# Designing a minibinder against a DUF4242 protein

The target is a bacterial DUF4242 domain-containing protein.

Target sequence: MTGTDQSPLNRYLVETYWPGVTESQLVATTRRASNAAVMLTTQGTEIRCVHAMLVSKDEVSFCLFEADSEHTVAEACHDAGLRFDRILQVIQIEAPTM

Starting binder sequence: GEPVYAAEGTVTAEEVVINGKTYIQYTVENLRFLDENGEVILEQKPAEINMFYDKDGDEASPFIEIPLEAYEEIEERLDIDAVAEALFDLFRRN

The predicted pose of the binder on its target:
């Protein structure tokens, strides 16, 4: 809604292979990531942590960020102590309206 | 872009938990887009394309997430609306 034409934010998935991860560990890490994003935002950098996902069978977590760049996402992860294997920019496609 | 008649690939489905709520994550590997003659017009390797579907169906329409690099290659060559239809049909078959 707000900032539609001025919302150049991209979507990034931060992938972490995390053997033994629990839901509570993911929640704690997500809170740190969210706090790091808020701190960067107060410093003038556009970023927010949207949510995190756990794929328990694969022991992989994904954190979704909206940010102005991949560098910003990496900085937030570093500040949050979140190790990551890769950061992927993604495009969302909605179901066809036919 | 070019029309797309079908998509094929190896589809797996997994339950995932996001903030305490269960979704179905569909993942496709070795994705191929076909023309009306069944010939491959574009192949996506090693890109994994994910579809998230709220198992309870209450809050969000199904959507697909595509890595930017794969999306740019697809959009450059193919009709993206036809691609979306083909992908949703592929996932629904599984």
């Amino acid at each position: 809604m707000t900032g539609t034409d001025q919302s150049p934010l991209n979507r990034y998935l931060v992938e972490t292979y995390w053997p033994g991860v629990t839901e509570s560990q993911l929640v704690a890490t997500t809170r740190r990531a969210s706090n790091a994003a808020v701190m960067l935002t107060t410093q003038g950098t556009e970023i927010r942590c949207v949510h995190a996902m756990l794929v328990s069978k694969d022991e992989v977590s994904f954190c979704l960020f909206e940010a102005d760049s991949e560098h910003t996402v990496a900085e937030a992860c570093h500040d949050a102590g979140l190790r990551f294997d890769r950061i992927l920019q993604v495009i969302q496609i909605e179901a066809p309206t036919m | 872009g070019e029309p797309v008649y079908a998509a094929e690939g190896t589809v797996t489905a997994e339950e995932v938990v996001i903030n305490g709520k269960t979704y179905i994550q569909y993942t496709v590997e070795n994705l191929r887009f076909l023309d009306e003659n069944g010939e491959v017009i574009l192949e996506q390797k090693p890109a994994e394309i994910n579809m998230f579907y709220d198992k309870d169906g209450d809050e969000a329409s199904p959507f697909i997430e595509i890595p930017l690099e794969a999306y740019e290659e697809i959009e450059e060559r193919l009709d993206i609306d036809a691609v979306a239809e083909a992908l949703f049909d592929l996932f629904r078959r599984n």

All structures and binding effects described here are predicted by computation, and none is measured in a laboratory.

## Mutant 1

Does Gln25Tyr + Ile64His affect how the binder binds the target?

Result: It seems to: predicted binding weakens. Binder Ile64 makes a backbone hydrogen bond with target Ile93, and Gln25 grazes target Val55. The mutant cannot be placed reliably, so contacts cannot explain the loss. The starting design remains the parent sequence, the best so far, from which the next mutant is made.

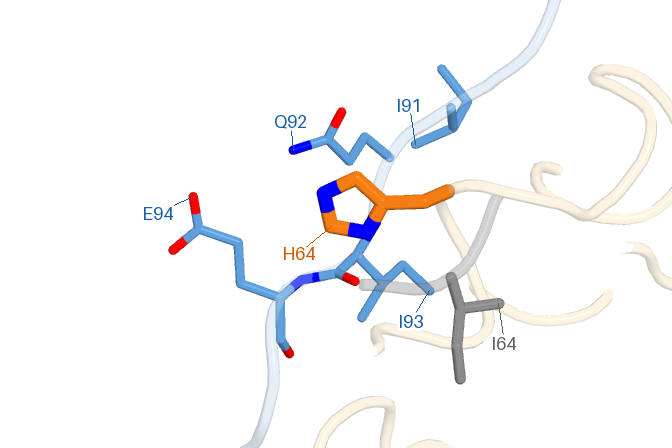
Ile64His is overlaid on the parent's pose near target Ile91 to Glu94, with the old side chain gray, the new one orange and target residues blue. Dashes in these pictures mark polar contacts in a single prediction; some don't hold up in repeat predictions, and the text doesn't count them.

## Mutant 2

Judge Val17Ile + Glu65Asp: does binding drop?

Result: No, it is predicted to climb, and both mutations are kept. Binder Asp65 still touches target Val90 and gains a salt bridge with target Arg11. Binder Ile17 makes only light contacts in this model, without valine's backbone hydrogen bond to target Leu54. The salt bridge may help, but neither mutation is tested alone.

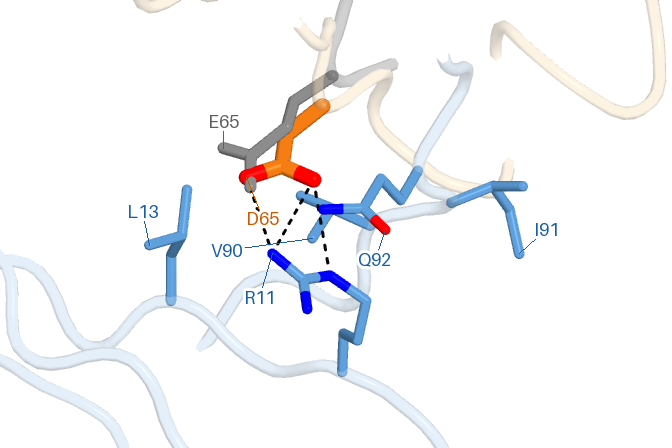
Glu65Asp is shown with target Arg11, Leu13 and Val90.

## Mutant 3

How does Tyr71Trp + Phe88Met affect the favorability of binding?

Result: It goes down sharply in the prediction, so the parent sequence stays. Both positions lie on binder helices, where Tyr71 rests against target Ile91 and Ile93, and Phe88 covers target Glu94 to Pro96. No trustworthy arrangement emerges for the mutant complex, leaving the cause unclear.

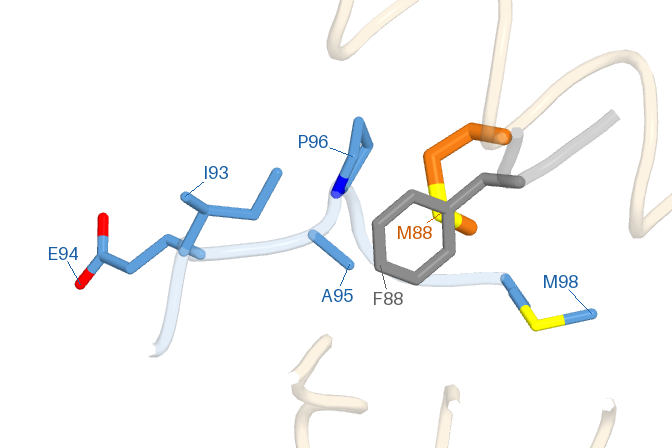
Phe88Met is shown with target Ile93 to Pro96.

## Mutant 4

Does Asp65Asn + Leu68Trp compromise binding relative to the parent sequence?

Result: Yes, predicted binding suffers, and the pair is dropped. Neutral Asn65 still touches target Val90 but loses the salt bridge to target Arg11. Binder Trp68 repeats leucine's contacts with target Gln89 and Ile91. The lost charge, the added bulk or both could be responsible.

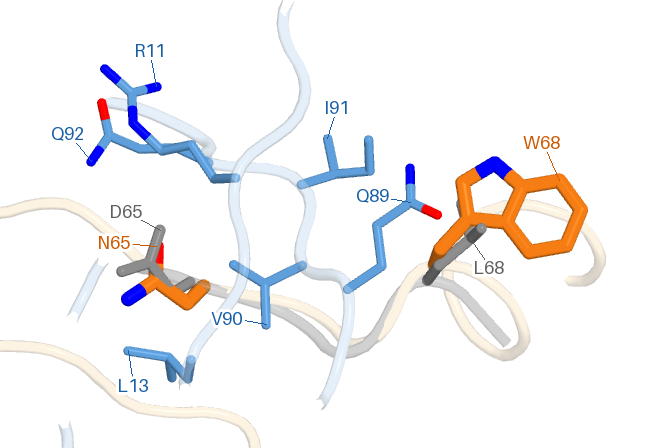
Asp65Asn + Leu68Trp is shown with target Arg11 and Gln89 to Ile91.

## Mutant 5

Is Ile17Glu + Gln25Glu predicted to give a better binder?

Result: No, it is predicted to be worse and is set aside. Both new glutamates sit on binder strands and only brush the target, Glu17 at target Glu23 and Glu25 at target Val55 and Phe62. Binder Ile18 also shifts from target His51 to Ala52. Negative charges beside an acid and a nonpolar patch plausibly shed water without finding partners.

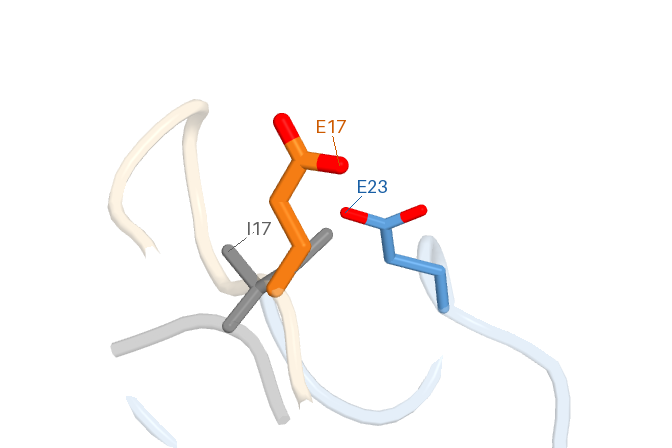
Ile17Glu is shown with target Glu23.

## Mutant 6

After Phe63Trp + Asp65Met, does binding go down?

Result: No, predicted binding rises greatly, and this becomes the parent sequence. On the binder strand that pairs with the target's last strand, the larger Trp63 reaches target Glu94 as well as Gln92. Binder Met65 gives up the salt bridge but meets target Leu13 and Leu64 alongside Val90. Together, the mutations seem to bury enough surface to outweigh the lost ion pair.

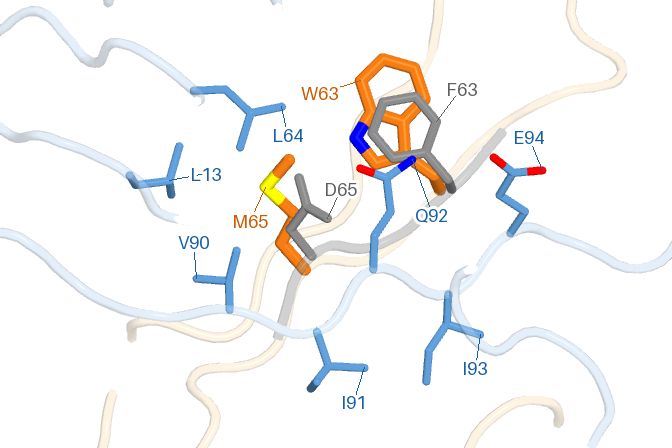
Phe63Trp + Asp65Met is shown with target Leu13, Leu64, Val90, Gln92 and Glu94.

## Mutant 7

Does Glu14His + Phe88Val make a difference to binding?

Result: It doesn't appear to: the prediction is about level, and the parent sequence stays. Binder His14 removes a negative charge near target Asp58 and touches target Val55. The smaller Val88 loses target Ile93 and Glu94, keeping Ala95 and adding Pro96. A gain and a loss may cancel, or both mutations may matter little.

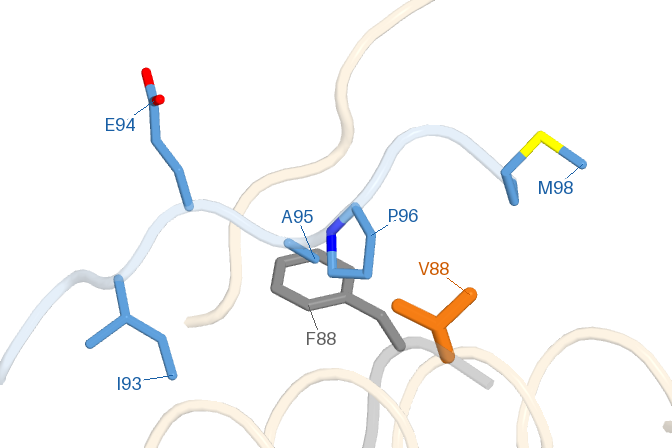
Phe88Val is shown with target Ile93 to Pro96.

## Mutant 8

Consider Glu14Lys + Pro62Gly: does binding drop?

Result: No, predicted binding climbs, and both mutations carry forward. Binder Lys14 turns a like-charge encounter with target Asp58 into a salt bridge and also lies against target Val55. In a binder loop, Gly62 keeps the backbone hydrogen bond to target Ala95 but loses proline's packing. Charge reversal is an appealing explanation, though glycine's flexibility may contribute.

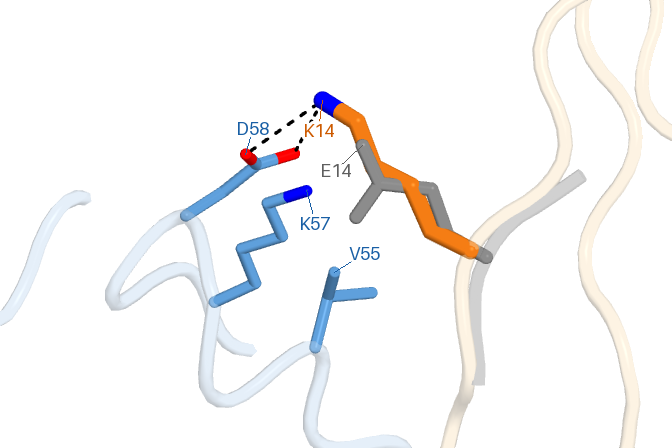
Glu14Lys is shown with target Val55, Lys57 and Asp58.

## Mutant 9

What does Phe52Leu + Tyr71Met do to the favorability of binding?

Result: It goes down in the prediction, and neither mutation is kept. Binder Leu52 scarcely reaches target Met53, which the phenylalanine ring presses against. Binder Met71 retains target Ile91 and adds Ile93. Losing either aromatic ring may cost more than that addition returns.

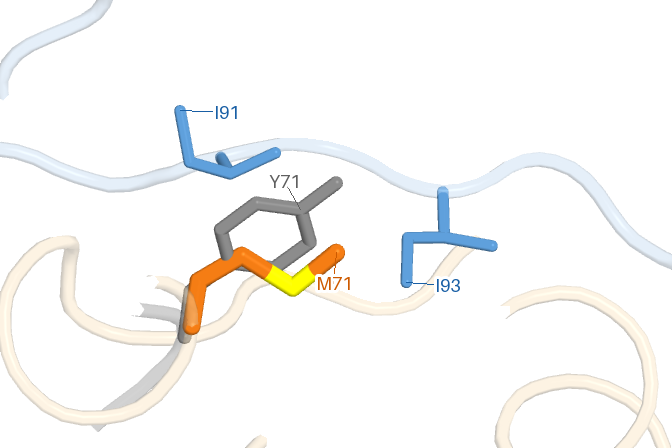
Tyr71Met is shown with target Ile91 and Ile93.

## Mutant 10

Does Ile18His + Gly62Ile + Phe88Ala + Arg92Tyr compromise binding?

Result: Yes, modelled binding is weaker, and all four are discarded. Binder His18 adds a hydrogen bond to the backbone of target Ala52, and Tyr92 reaches target Met98. However, Ile62 loses the backbone bond to target Ala95, and Ala88 retains only target Pro96. These losses may dominate, but no mutation can be singled out.

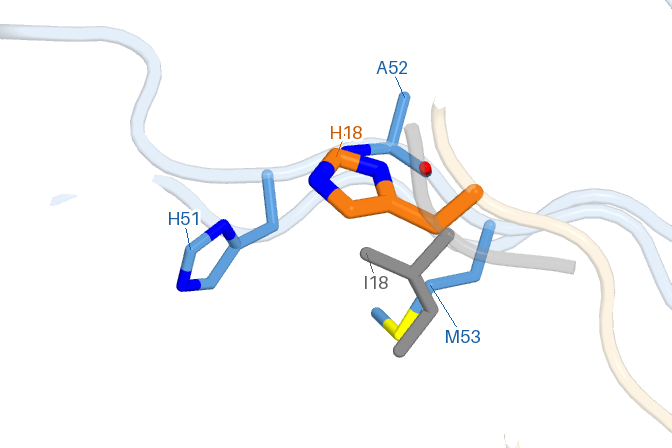
Ile18His is shown with target His51, Ala52 and Met53.

## Mutant 11

Is Gln25Met + Glu39Asn + Lys55Pro + Ala60Asp predicted to give a better binder?

Result: Yes, it is predicted to be better, and all four join the parent sequence. Binder Met25 settles against target Val55, which glutamine only skims. In the binder's loops, positions 39 and 55 make no lasting target contact, and Asp60 just brushes target Ala95. The nonpolar pairing is the most visible gain, although the loop mutations could act indirectly.

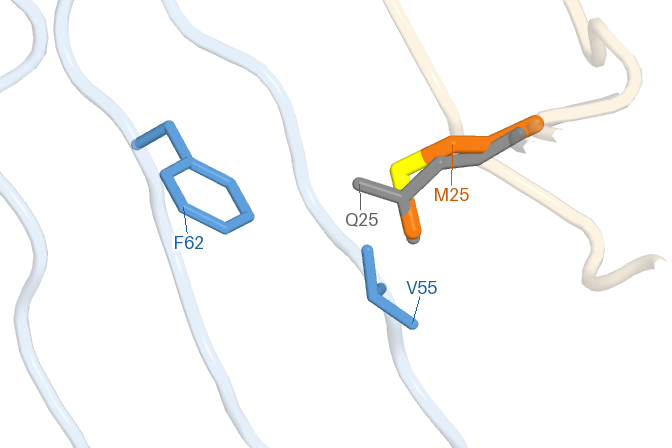
Gln25Met is shown with target Val55 and Phe62.

## Mutant 12

After Ile18Val + Ile66Leu, does binding go down?

Result: Yes, it is predicted to fall, so the parent sequence stands. Binder Val18 still touches target His51 and Met53, while Leu66 keeps its backbone bond to target Ile91 and gains target Ile93. Elsewhere, binder Trp63, Met65 and Ala84 lose contact with target Glu94, Gln92 and Ile93, respectively. Even conservative mutations can apparently disturb nearby packing.

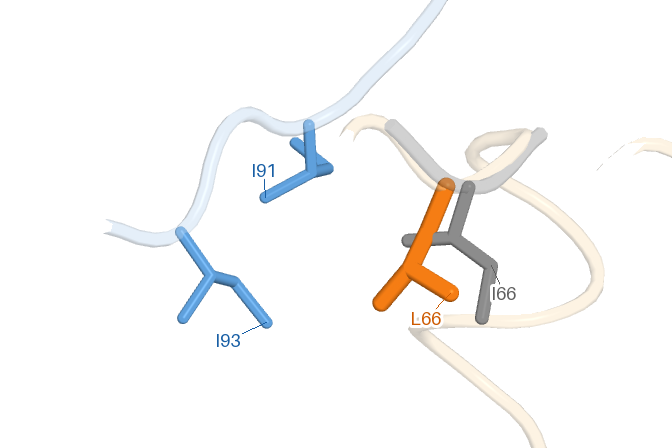
Ile66Leu is shown with target Ile91 and Ile93.

## Mutant 13

Does Ile18Asn + Gly20Ser affect binding?

Result: It seems to: predicted binding weakens, and the pair is dropped. Binder Asn18 hydrogen-bonds to the backbone of target Ala52, and Ser20 bonds to target Glu23, but isoleucine's packing against target His51 and Met53 disappears. New hydrogen bonds often just replace bonds to water, so they may not repay lost nonpolar contact.

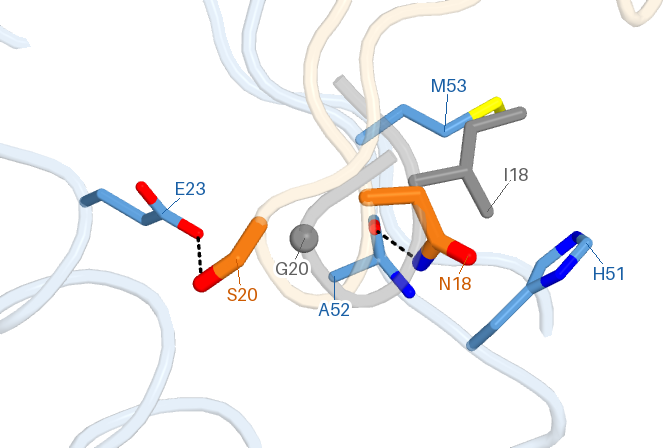
Ile18Asn + Gly20Ser is shown with target Glu23 and His51 to Met53.

## Mutant 14

Judge Gly20Lys + Met25Trp: does binding drop?

Result: Yes, computed binding drops, and the parent sequence is retained. Binder Lys20 forms no salt bridge with nearby target Glu23, while Trp25 touches target Phe62 as well as Val55. The contacts grow, so they do not explain the decline. One possibility is that the loop at binder position 20 prefers glycine.

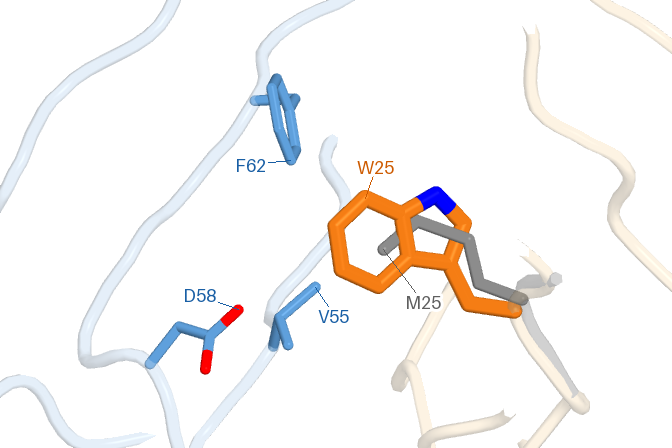
Met25Trp is shown with target Val55, Asp58 and Phe62.

## Mutant 15

How does the favorability of binding respond to Ser61Trp + Pro67Asn?

Result: It is predicted to go down, and neither mutation stays. Binder Trp61 finds no stable partner, whereas serine lightly touches target Ala95. Binder Asn67 meets target Leu88 as proline does, and Trp63 loses target Glu94. A polar, more flexible residue may suit that leucine less well.

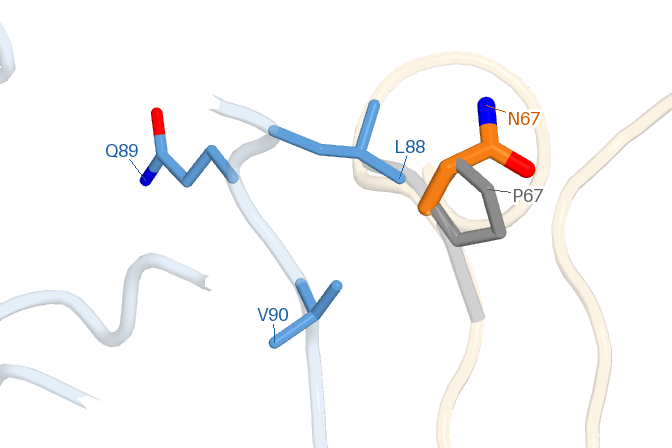
Pro67Asn is shown with target Leu88, Gln89 and Val90.

## Mutant 16

Does Glu48Asp + Arg92Gln compromise binding?

Result: No, predicted binding roughly matches that of the parent sequence, which stays. Binder Asp48 keeps the salt bridge to target Arg86, avoids target Glu15 and touches target Leu88. Binder Gln92 loses a faint contact with target Ala95. Either acid seems acceptable in the loop at position 48.

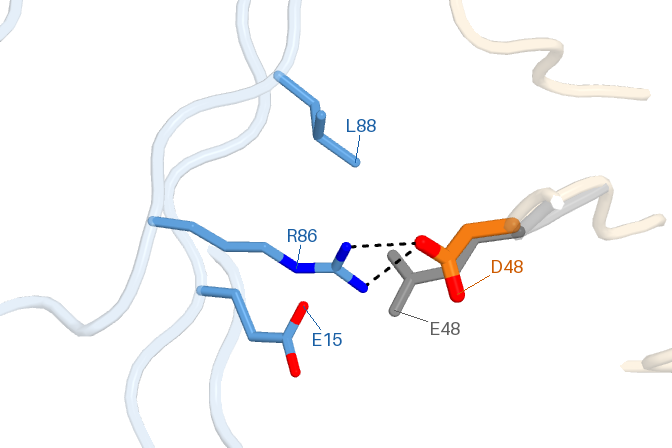
Glu48Asp is shown with target Glu15, Arg86 and Leu88.

## Mutant 17

Is Gly62Asp + Leu68Met + Tyr71Ala + Phe88Leu expected to bind better?

Result: No, it is expected to bind worse and is discarded. Binder Asp62 and Met68 preserve the backbone bonds to target Ala95 and Gln89, and Ala71 still touches target Ile91. Binder Leu88 loses target Ile93 and Glu94. Smaller side chains on the helices probably bury less surface, though the four effects cannot be separated.

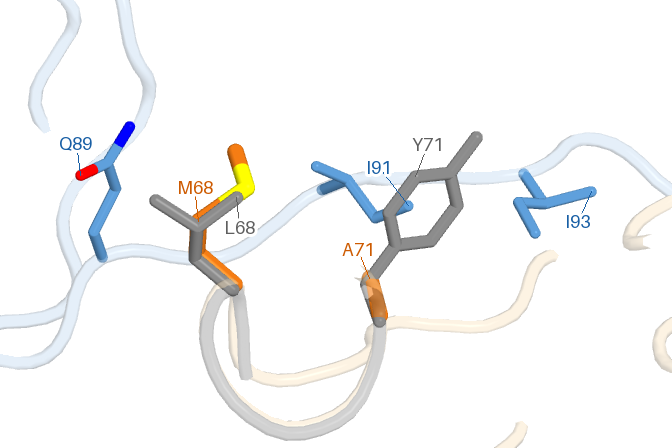
Leu68Met + Tyr71Ala is shown with target Gln89, Ile91 and Ile93.

## Mutant 18

With Ile17Glu + Ile66Leu, does binding go down?

Result: Yes, it goes down in the model, and the pair is not kept. Binder Glu17 holds the backbone bond to target Leu54 but loses isoleucine's packing and brings its charge close to target Glu23. Binder Leu66 touches target Ile91 and Ile93, while Ala84 loses the latter. Repulsion is plausible, but each mutation also appears in an earlier unfavorable mutant.

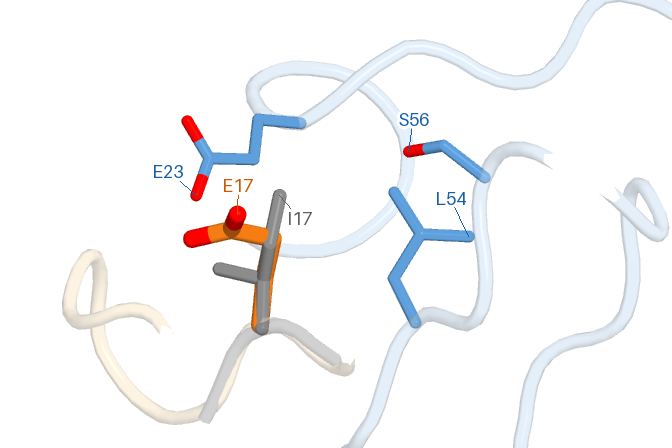
Ile17Glu is shown with target Glu23, Leu54 and Ser56.

## Mutant 19

Does Trp63Phe + Met65Tyr change binding?

Result: It seems to: predicted binding weakens, and the parent sequence stays. Binder Phe63 no longer reaches target Glu94, while Tyr65 adds target Met53 and Val90 to methionine's contacts. Tryptophan's reach may matter more, or the rigid tyrosine may fit less comfortably despite having more neighbors.

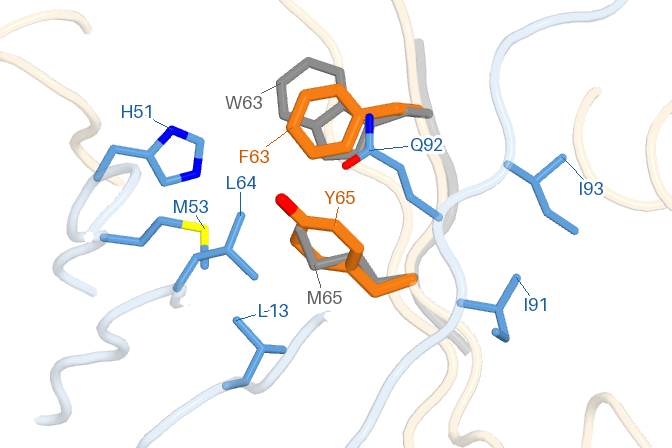
Trp63Phe + Met65Tyr is shown with target Leu13, Met53, Leu64 and Gln92.

## The final design

Mutant 11 is the best overall and is predicted to bind far better than the start. It carries Glu14Lys + Val17Ile + Gln25Met + Glu39Asn + Lys55Pro + Ala60Asp + Pro62Gly + Phe63Trp + Glu65Met.

Final binder sequence: GEPVYAAEGTVTAKEVIINGKTYIMYTVENLRFLDENGNVILEQKPAEINMFYDPDGDEDSGWIMIPLEAYEEIEERLDIDAVAEALFDLFRRN

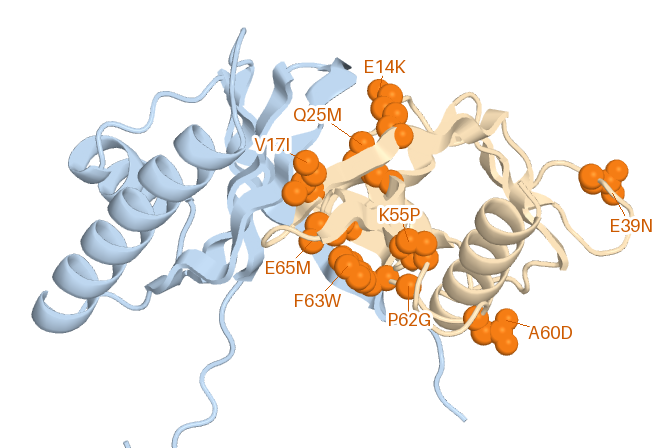
The final complex is shown with the target pale blue, the binder pale orange and side chains that differ from the start as orange spheres.

## What this target wants from a binder

The predictions favor backbone pairing along two target strands. Binder positions 62, 64, 66 and 68 bond to target Ala95, Ile93, Ile91 and Gln89, and binder position 17 bonds to target Leu54.

Side-chain preferences are inferred, since every mutant combines mutations, but they are mostly nonpolar. Along the longer pairing, the models favor tryptophan at binder position 63 over target Gln92 and Glu94, and flexible methionine at 65 against target Leu13 and Leu64. Binder Leu68, Tyr71 and Phe88 cover this stretch from the helices. At the other strand, binder Val16, Ile17, Ile18, Met25 and Phe52 cover target His51 and Met53 to Val55. The favored designs also have lysine at 14 facing target Asp58, an acid at 48 facing target Arg86, and glycine at 20 and 62.

The predictions argue against an acid at binder position 17 near target Glu23, smaller or polar residues at 18, leucine at 66 and replacing Tyr71. They also caution against adding bulk or hydrogen bonds for their own sake, since several mutants gain contacts and are still predicted to bind more weakly.